A nanobody against the transcriptional regulator WhiB

The target was WhiB, a transcriptional regulator from Actinomycetota, possibly represented here by a single domain. The site was a mostly helical surface, with a hydrophobic patch bordered by acidic and basic side chains, a glycine-rich loop and a loop near the N-terminus.

Target sequence: MQSLDPVEKLDWQEDAACNEFDNVLFFGPDQGESELEKQAREARAKAVCQRCPVLEPCLEFAMETNQKYGIWGGLTDKERASLKRRRARARRAS

Starting nanobody (VHH): DVQLQESGGGLVQAGGSLRLSCAASGSIDDFFYVGWWRQAPGKEREFVARIIIGLPPYLADSVKGRFTISIDSAENTLALQMNRLKPEDTAVYYCFALDDPYYWGQGTQVTVSS

Modelled complex:
Amino acid sequence: MQSLDPVEKLDWQEDAACNEFDNVLFFGPDQGESELEKQAREARAKAVCQRCPVLEPCLEFAMETNQKYGIWGGLTDKERASLKRRRARARRAS
Amino acid sequence: DVQLQESGGGLVQAGGSLRLSCAASGSIDDFFYVGWWRQAPGKEREFVARIIIGLPPYLADSVKGRFTISIDSAENTLALQMNRLKPEDTAVYYCFALDDPYYWGQGTQVTVSS
Repeated sequence: MQSLDPVEKLDWQEDAACNEFDNVLFFGPDQGESELEKQAREARAKAVCQRCPVLEPCLEFAMETNQKYGIWGGLTDKERASLKRRRARARRAS
Repeated sequence: DVQLQESGGGLVQAGGSLRLSCAASGSIDDFFYVGWWRQAPGKEREFVARIIIGLPPYLADSVKGRFTISIDSAENTLALQMNRLKPEDTAVYYCFALDDPYYWGQGTQVTVSS
């Protein structure tokens, strides 16, 4: 069997590091989170993602499906949106 | 649209160093993920190192402390400095960029003799 492309790994969600953590870490609580608490939570979530063996398919999935919320592949929703705009400009300029 | 071309591979004795470079056809500073993966014969591709925009560089445990990943904006290249090489580092090394879609280079062979 040939080695699989890491970004196209089938069933990548089964190997995600975030599976060992409460979803609240990546998506936040329903209510009652201060800005300082949010920043600390997001930093912790990003550290987990940095060690995730399937970071690449996770991030690609979030970008492709335009996930609006939560931390995917080490990036917040705002960061992913900002990077999409930068990338679109770079493609037109190149 | 993006093309990636690796260079700098070769044969080196254990304990030696090599510096790989990956040239990109677009501005490398605009990708939100650039990195290096490697594949030894009979094994799956293995993560080596990456730079995600806005985050510090991250390296696999097996190479941490020996390899350094960096972007050279003046040259528009992604670099991998490999020090204290071991025979276990023998592999084809691939440059990878995650854009929509993602891109792989053609690979450059690194062979570390004991």

Numbering ran sequentially along each chain, not by an antibody scheme. All structures and effects came from computation, and none was measured in an experiment.

In the starting model, binder F32, I52 and I53 covered the patch formed by target L55, L59, M63, L75 and L83. Binder Y33 and R50 engaged target E56, while framework residues and CDR3 met the N-terminal loop.

1. The first round paired D99→W with Y102→V in CDR3 and was predicted to destabilize the complex greatly. Binder D99 had formed salt bridges with target R87 and R91, and Y102 had hydrogen-bonded to target D5 and E8. Neither replacement seemed able to reproduce that chemistry, but the variant could not be placed reliably, and the starting design was kept.

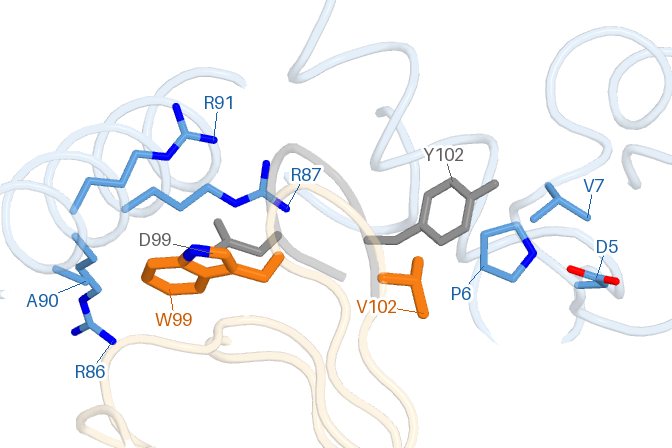
D99→W and Y102→V near target D5, V7, R87 and R91, with old side chains gray, new ones orange and target residues blue. The close-ups each come from a single predicted structure, whose polar contacts are dashed; some don't hold up in repeat predictions, and the text doesn't count them.

2. I53→Q and Y58→Q, both in CDR2, were predicted to be strongly deleterious. Binder I53 had rested against target L83, and Y58 against target Q50 and R51. Flexible, polar glutamines may have covered these surfaces poorly, although the model was too uncertain to show it.

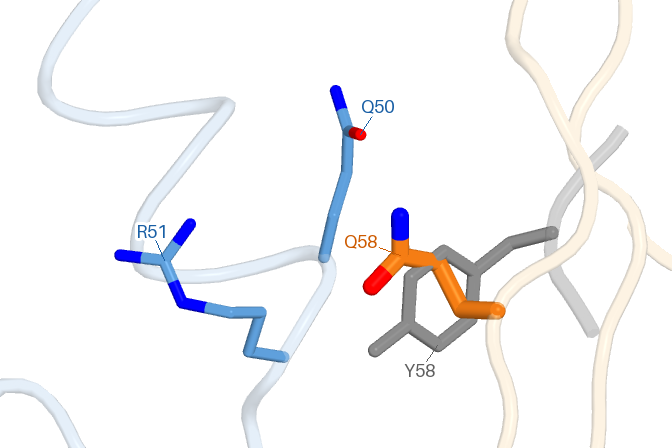
Y58→Q beside target Q50 and R51.

3. F32→L in CDR1, with I52→L and L55→Q in CDR2, was predicted to stabilize the complex, and this became the best design so far. Binder L32 retained the phenylalanine's contacts with target L59, M63 and L83 and added L75. Binder L52 stayed on target L55 but exchanged L75 for G74. At binder position 55, packing against target K46, Q50 and G74 gave way to hydrogen bonds with Q50 and the G74 backbone, suggesting that an amide suited this polar rim.
Elsewhere, binder I53 moved from target L83 to L75, and binder L98 and Y102 reached target E60. Binder P56 lost its backbone hydrogen bond to target Q50, and Y58 lost touch with target R51. The gain could not be assigned to any one edit.

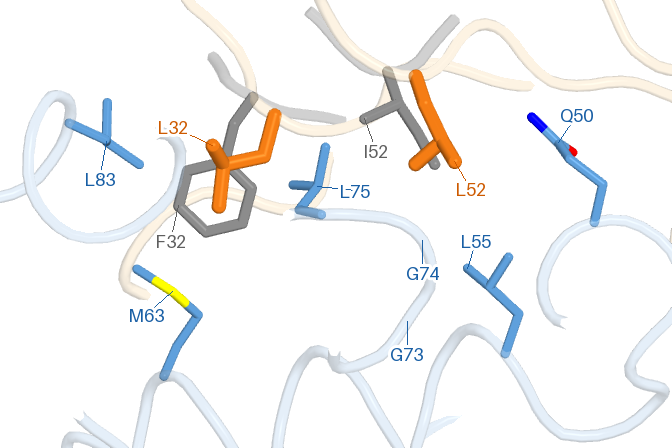
F32→L and I52→L among target L55, M63, G74, L75 and L83.

4. Added to the round 3 design, L52→Y and D99→E were expected to hurt badly. Binder L52 had sat against target L55 and G74, where a tyrosine ring may have been too bulky. Binder D99 had touched target L83 and paired with R87, and glutamate preserved its charge while lengthening its reach. No dependable arrangement emerged to separate these effects.

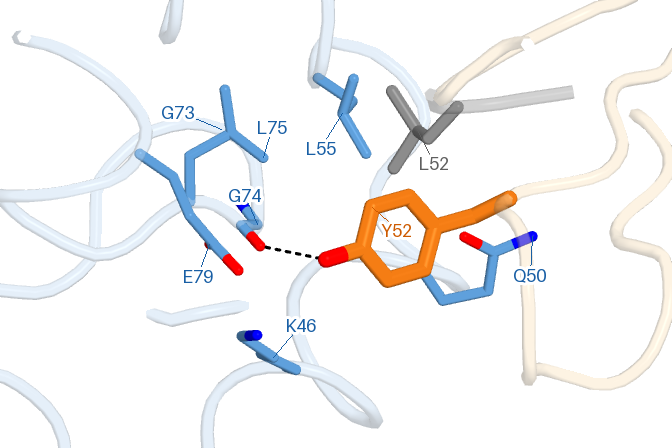
L52→Y near target L55, G73, G74 and L75.

5. The reversion L32→F, together with I53→E and Q55→R, was predicted to destabilize the complex severely. Binder L32 had covered the hydrophobic patch, I53 had touched target L75, and Q55 had hydrogen-bonded to target Q50 and G74. The new contacts were unresolved. Since the starting design accommodated F32, the added charges were plausible culprits, though neither was isolated.

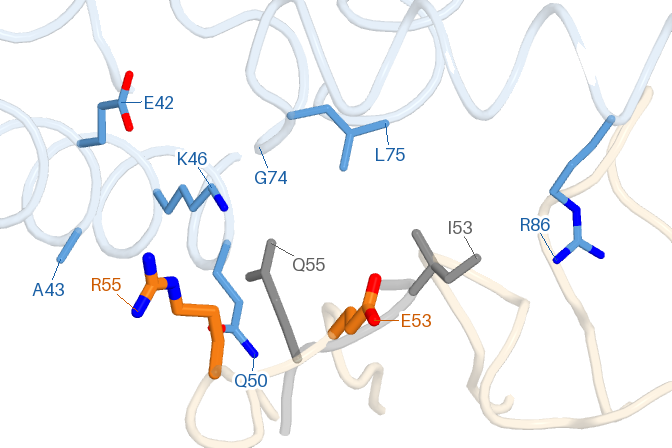
Q55→R and I53→E with target K46, Q50, G74, L75 and R86.

6. Combining L52→Y with D99→Y was predicted to be highly deleterious and left the binding geometry uncertain. It put a ring where binder L52 had met target L55 and G74, and removed the charge that paired with target R87. Crowding, a lost salt bridge or both could have been responsible.

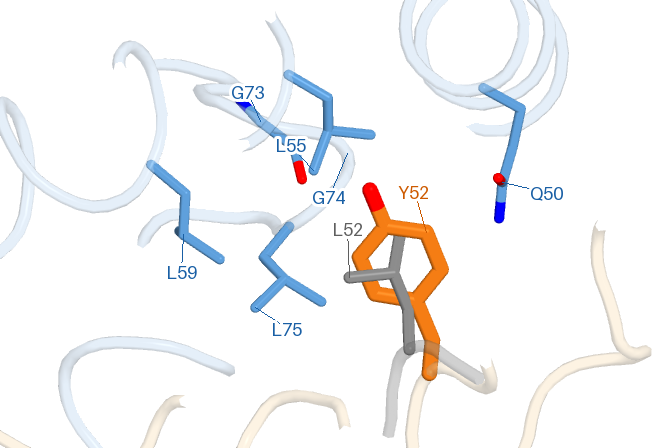
L52→Y near target L55, G74 and L75, with the variant superimposed on the earlier design's pose.

7. D30→I in CDR1 and P101→S in CDR3 were predicted to stabilize the complex greatly, and both were carried forward. Binder D30 had only grazed target L83, R86 and R87, whereas I30 settled against R86, perhaps using the nonpolar stretch of the arginine side chain. Neither proline nor serine at binder position 101 held a lasting contact, so any contribution was presumably indirect, through loop shape.
Other binder residues gained packing: L52 with target L75, I53 with target R86, and Q55 with target K46. A salt bridge between binder D100 and target K84 was lost. The edits were not tested apart, so the credit belonged to the pair.

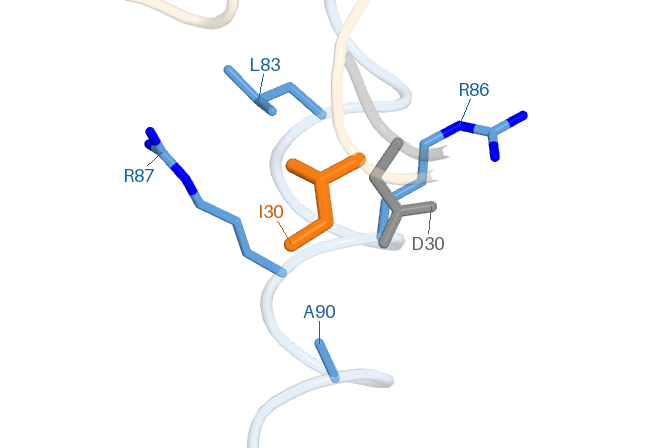
D30→I near target L83, R86, R87 and A90, with the old binder superimposed on the new pose.

8. Made on the round 7 design, Q55→Y, L98→R and Y102→V were expected to hurt substantially. Binder Q55 had hydrogen-bonded to target Q50 and G74, L98 had lain against target L59 and E60, and Y102 had hydrogen-bonded to target E8. The variant had no trustworthy placement. Losing those bonds, or bringing a charge up to target L59, may have outweighed any attraction between the arginine and target E60.

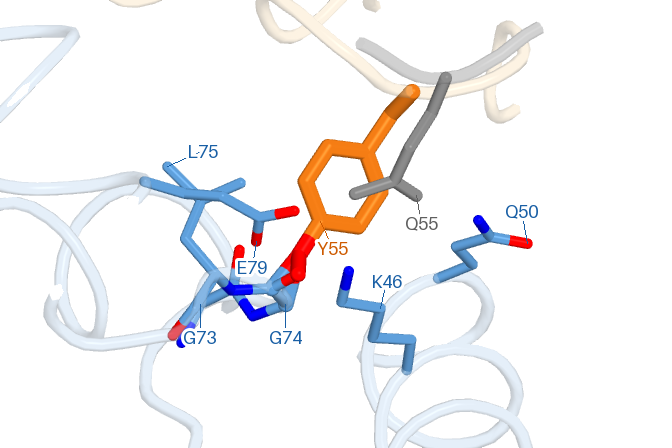
Q55→Y beside target K46, Q50 and G74.

9. For I30→S with D100→P, the prediction was a large destabilization, with no clear binding mode. Serine offered less surface than isoleucine for target R86. Binder D100 had touched target M63 and L83 and formed a salt bridge with R87; proline removed that charge and may also have distorted CDR3.

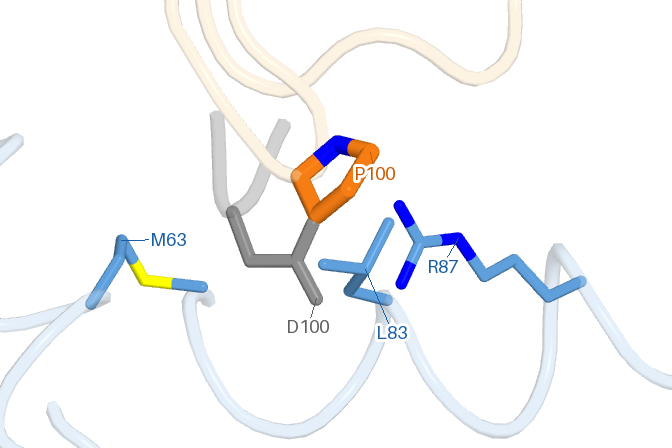
D100→P near target M63, L83 and R87, with the variant overlaid on the earlier design's pose.

10. Y58→R and D99→P were predicted to be strongly deleterious. Binder Y58 had leaned on target Q50, so an arginine there might have been repelled by the neighboring target R51. Proline could not replace the salt bridge from binder D99 to target R87. Both explanations rested on the old contacts, as the new ones could not be established.

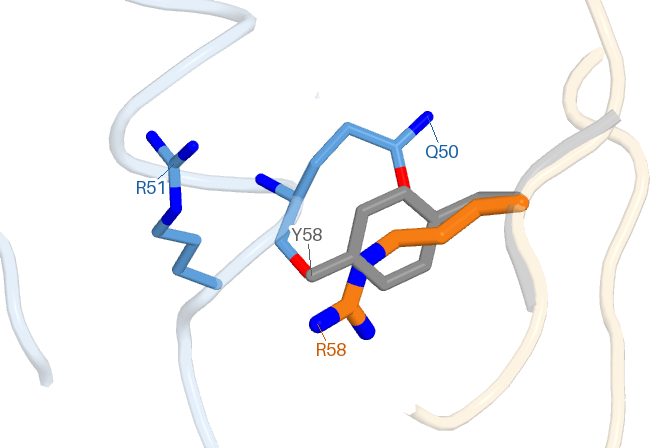
Y58→R beside target Q50 and R51, with the variant overlaid on the earlier design's pose.

11. L52→Y, this time with Y102→K, was expected to hurt greatly. Binder L52 had fitted against target L55, G74 and L75, and Y102 had spanned target V7, E8 and E60. Lysine matched the nearby acids in charge but lacked the ring's broad surface. No variant carrying Y52 was placed convincingly, which suggested limited room there, although another edit always accompanied it.

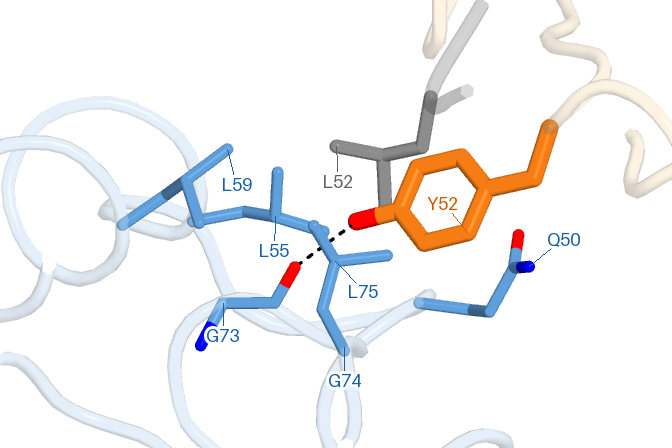
L52→Y among target Q50, L55, L59, G74 and L75.

12. Together, D29→E, D99→F and Y102→L were predicted to destabilize the complex sharply. Binder D29 in CDR1 had bonded to target R86 through its backbone, which glutamate could in principle also do. Losing the carboxylate facing target R87 and the tyrosine facing target E8 therefore seemed the likelier cause, though the model gave no firm contacts.

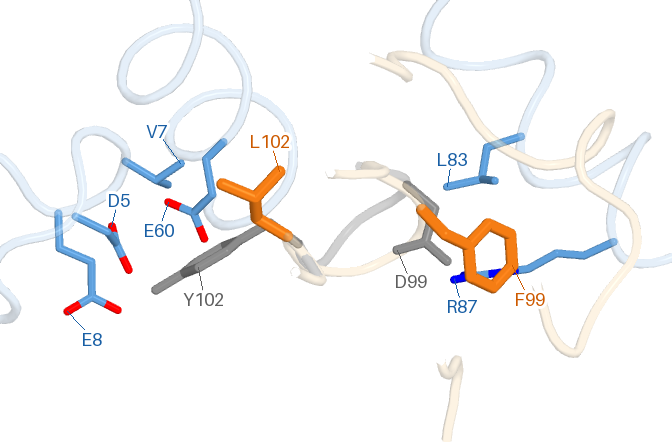
Y102→L and D99→F near target V7, E8, E60, L83 and R87, with the variant set on the earlier design's pose.

13. Y33→R, I53→Y and Y58→D were predicted to be very deleterious. Binder Y33 in CDR1 had lain across target L55, E56 and L59 while hydrogen-bonding to E56. Arginine might have paired with that acid but probably suited the leucines less well. The other edits added bulk where binder I53 met target L75 and R86, and removed the ring beside target Q50. How the variant sat remained unclear.

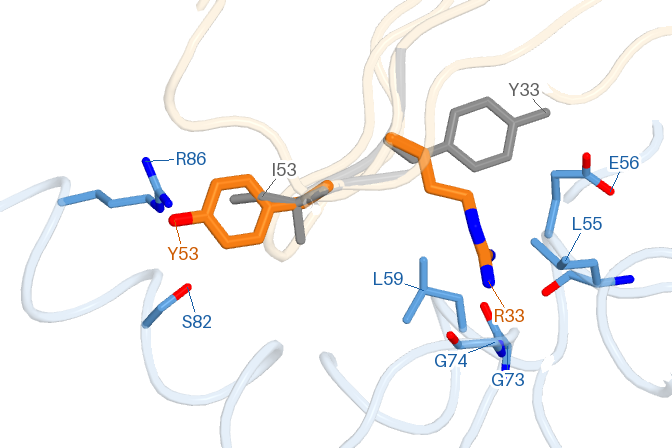
Y33→R and I53→Y near target L55, E56, L59 and R86, with the variant set on the earlier design's pose.

14. With L32→Y, L52→R and Q55→V, the complex was predicted to be heavily destabilized, and no reliable geometry was found. Binder L32 and L52 had shared target L75, while Q55 had hydrogen-bonded to target Q50 and G74. The edits plausibly inverted the local chemistry, bringing larger, more polar groups to the hydrophobic patch and a nonpolar one to its rim.

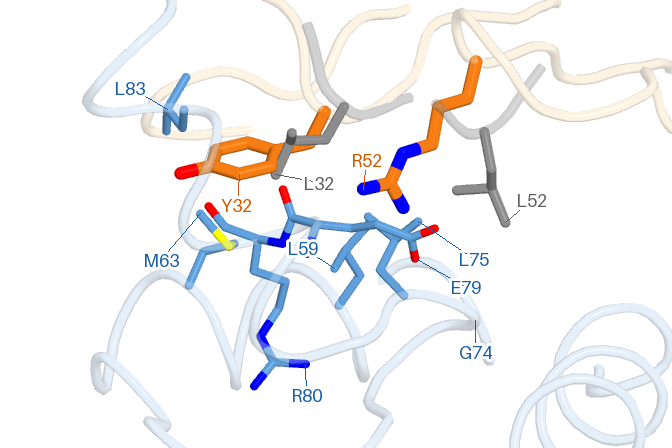
L32→Y and L52→R near target L59, M63, G74 and L75, with the variant superimposed on the earlier design's pose.

15. L32→K, R50→H and D99→L were expected to hurt severely. Binder R50 in CDR2 had hydrogen-bonded to the side chain and backbone of target Q50, touched target L55 and formed a salt bridge with E56. Histidine, shorter and mostly uncharged, was unlikely to do all of that. Lysine also brought charge toward target M63 and L75, and leucine removed a partner of target R87. The uncertain model could not distinguish these costs.

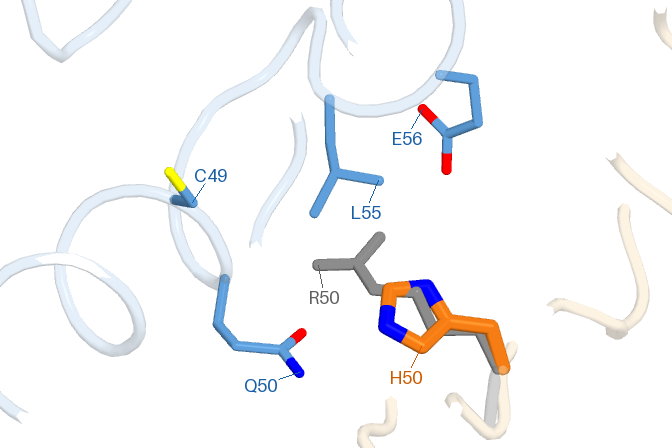
R50→H among target C49, Q50, L55 and E56, with the variant overlaid on the earlier design's pose.

16. R50→I and D100→M were predicted to be highly deleterious, leaving the nanobody's position in doubt. Binder R50 had paired with target E56, and D100 with target R87. Nonpolar replacements might have preserved some packing, but apparently not enough to offset the loss of those salt bridges and the hydrogen bonds to target Q50.

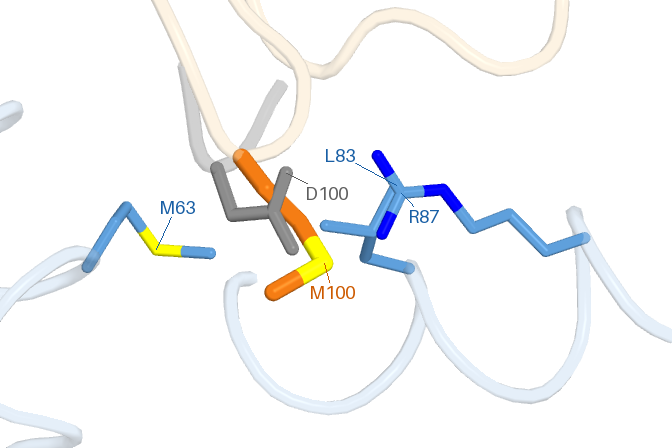
D100→M near target M63, L83 and R87, with the variant set on the earlier design's pose.

The best design overall came from round 7. It carried D30→I, F32→L, I52→L, L55→Q and P101→S, had a confidently modelled interface, and was predicted to form a much more stable complex than the starting nanobody.

Final sequence: DVQLQESGGGLVQAGGSLRLSCAASGSIDIFLYVGWWRQAPGKEREFVARILIGQPPYLADSVKGRFTISIDSAENTLALQMNRLKPEDTAVYYCFALDDSYYWGQGTQVTVSS

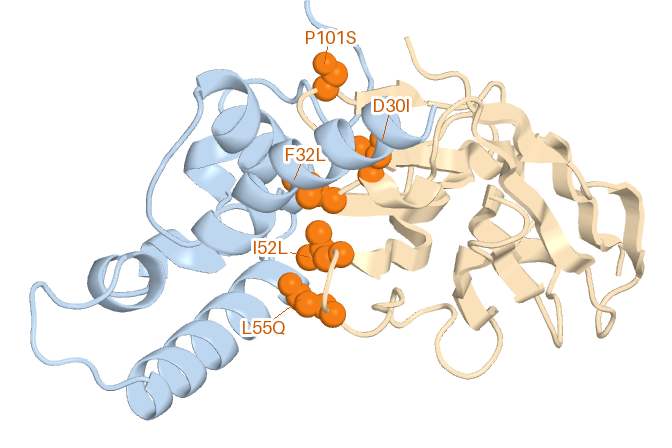
The whole final complex, with the target pale blue, the binder pale orange and the side chains that differ from the start as orange spheres.

The predictions favored medium-sized aliphatic side chains at binder positions 32, 52, 53 and 98 over target L55, L59, M63 and L75, with binder I30 against target R86. Around that center they favored matched polar partners: binder Y33 and R50 for target E56, binder R50 and Q55 for target Q50, and binder D99 and D100 for target R87. Aromatic residues completed the interface, with binder Y58 on target Q50 and binder W37, F96, Y102 and W104 along the N-terminal loop, although the tryptophans and F96 were never varied.

The predictions disfavored variants that added charge or bulky rings over the hydrophobic patch, replaced binder R50, D99 or D100, or gave up the tyrosines at binder positions 33, 58 and 102. Because every round combined edits, these preferences were inferred from groups of changes. Taken together, they pointed to a compact nonpolar center with its surrounding hydrogen bonds and salt bridges intact.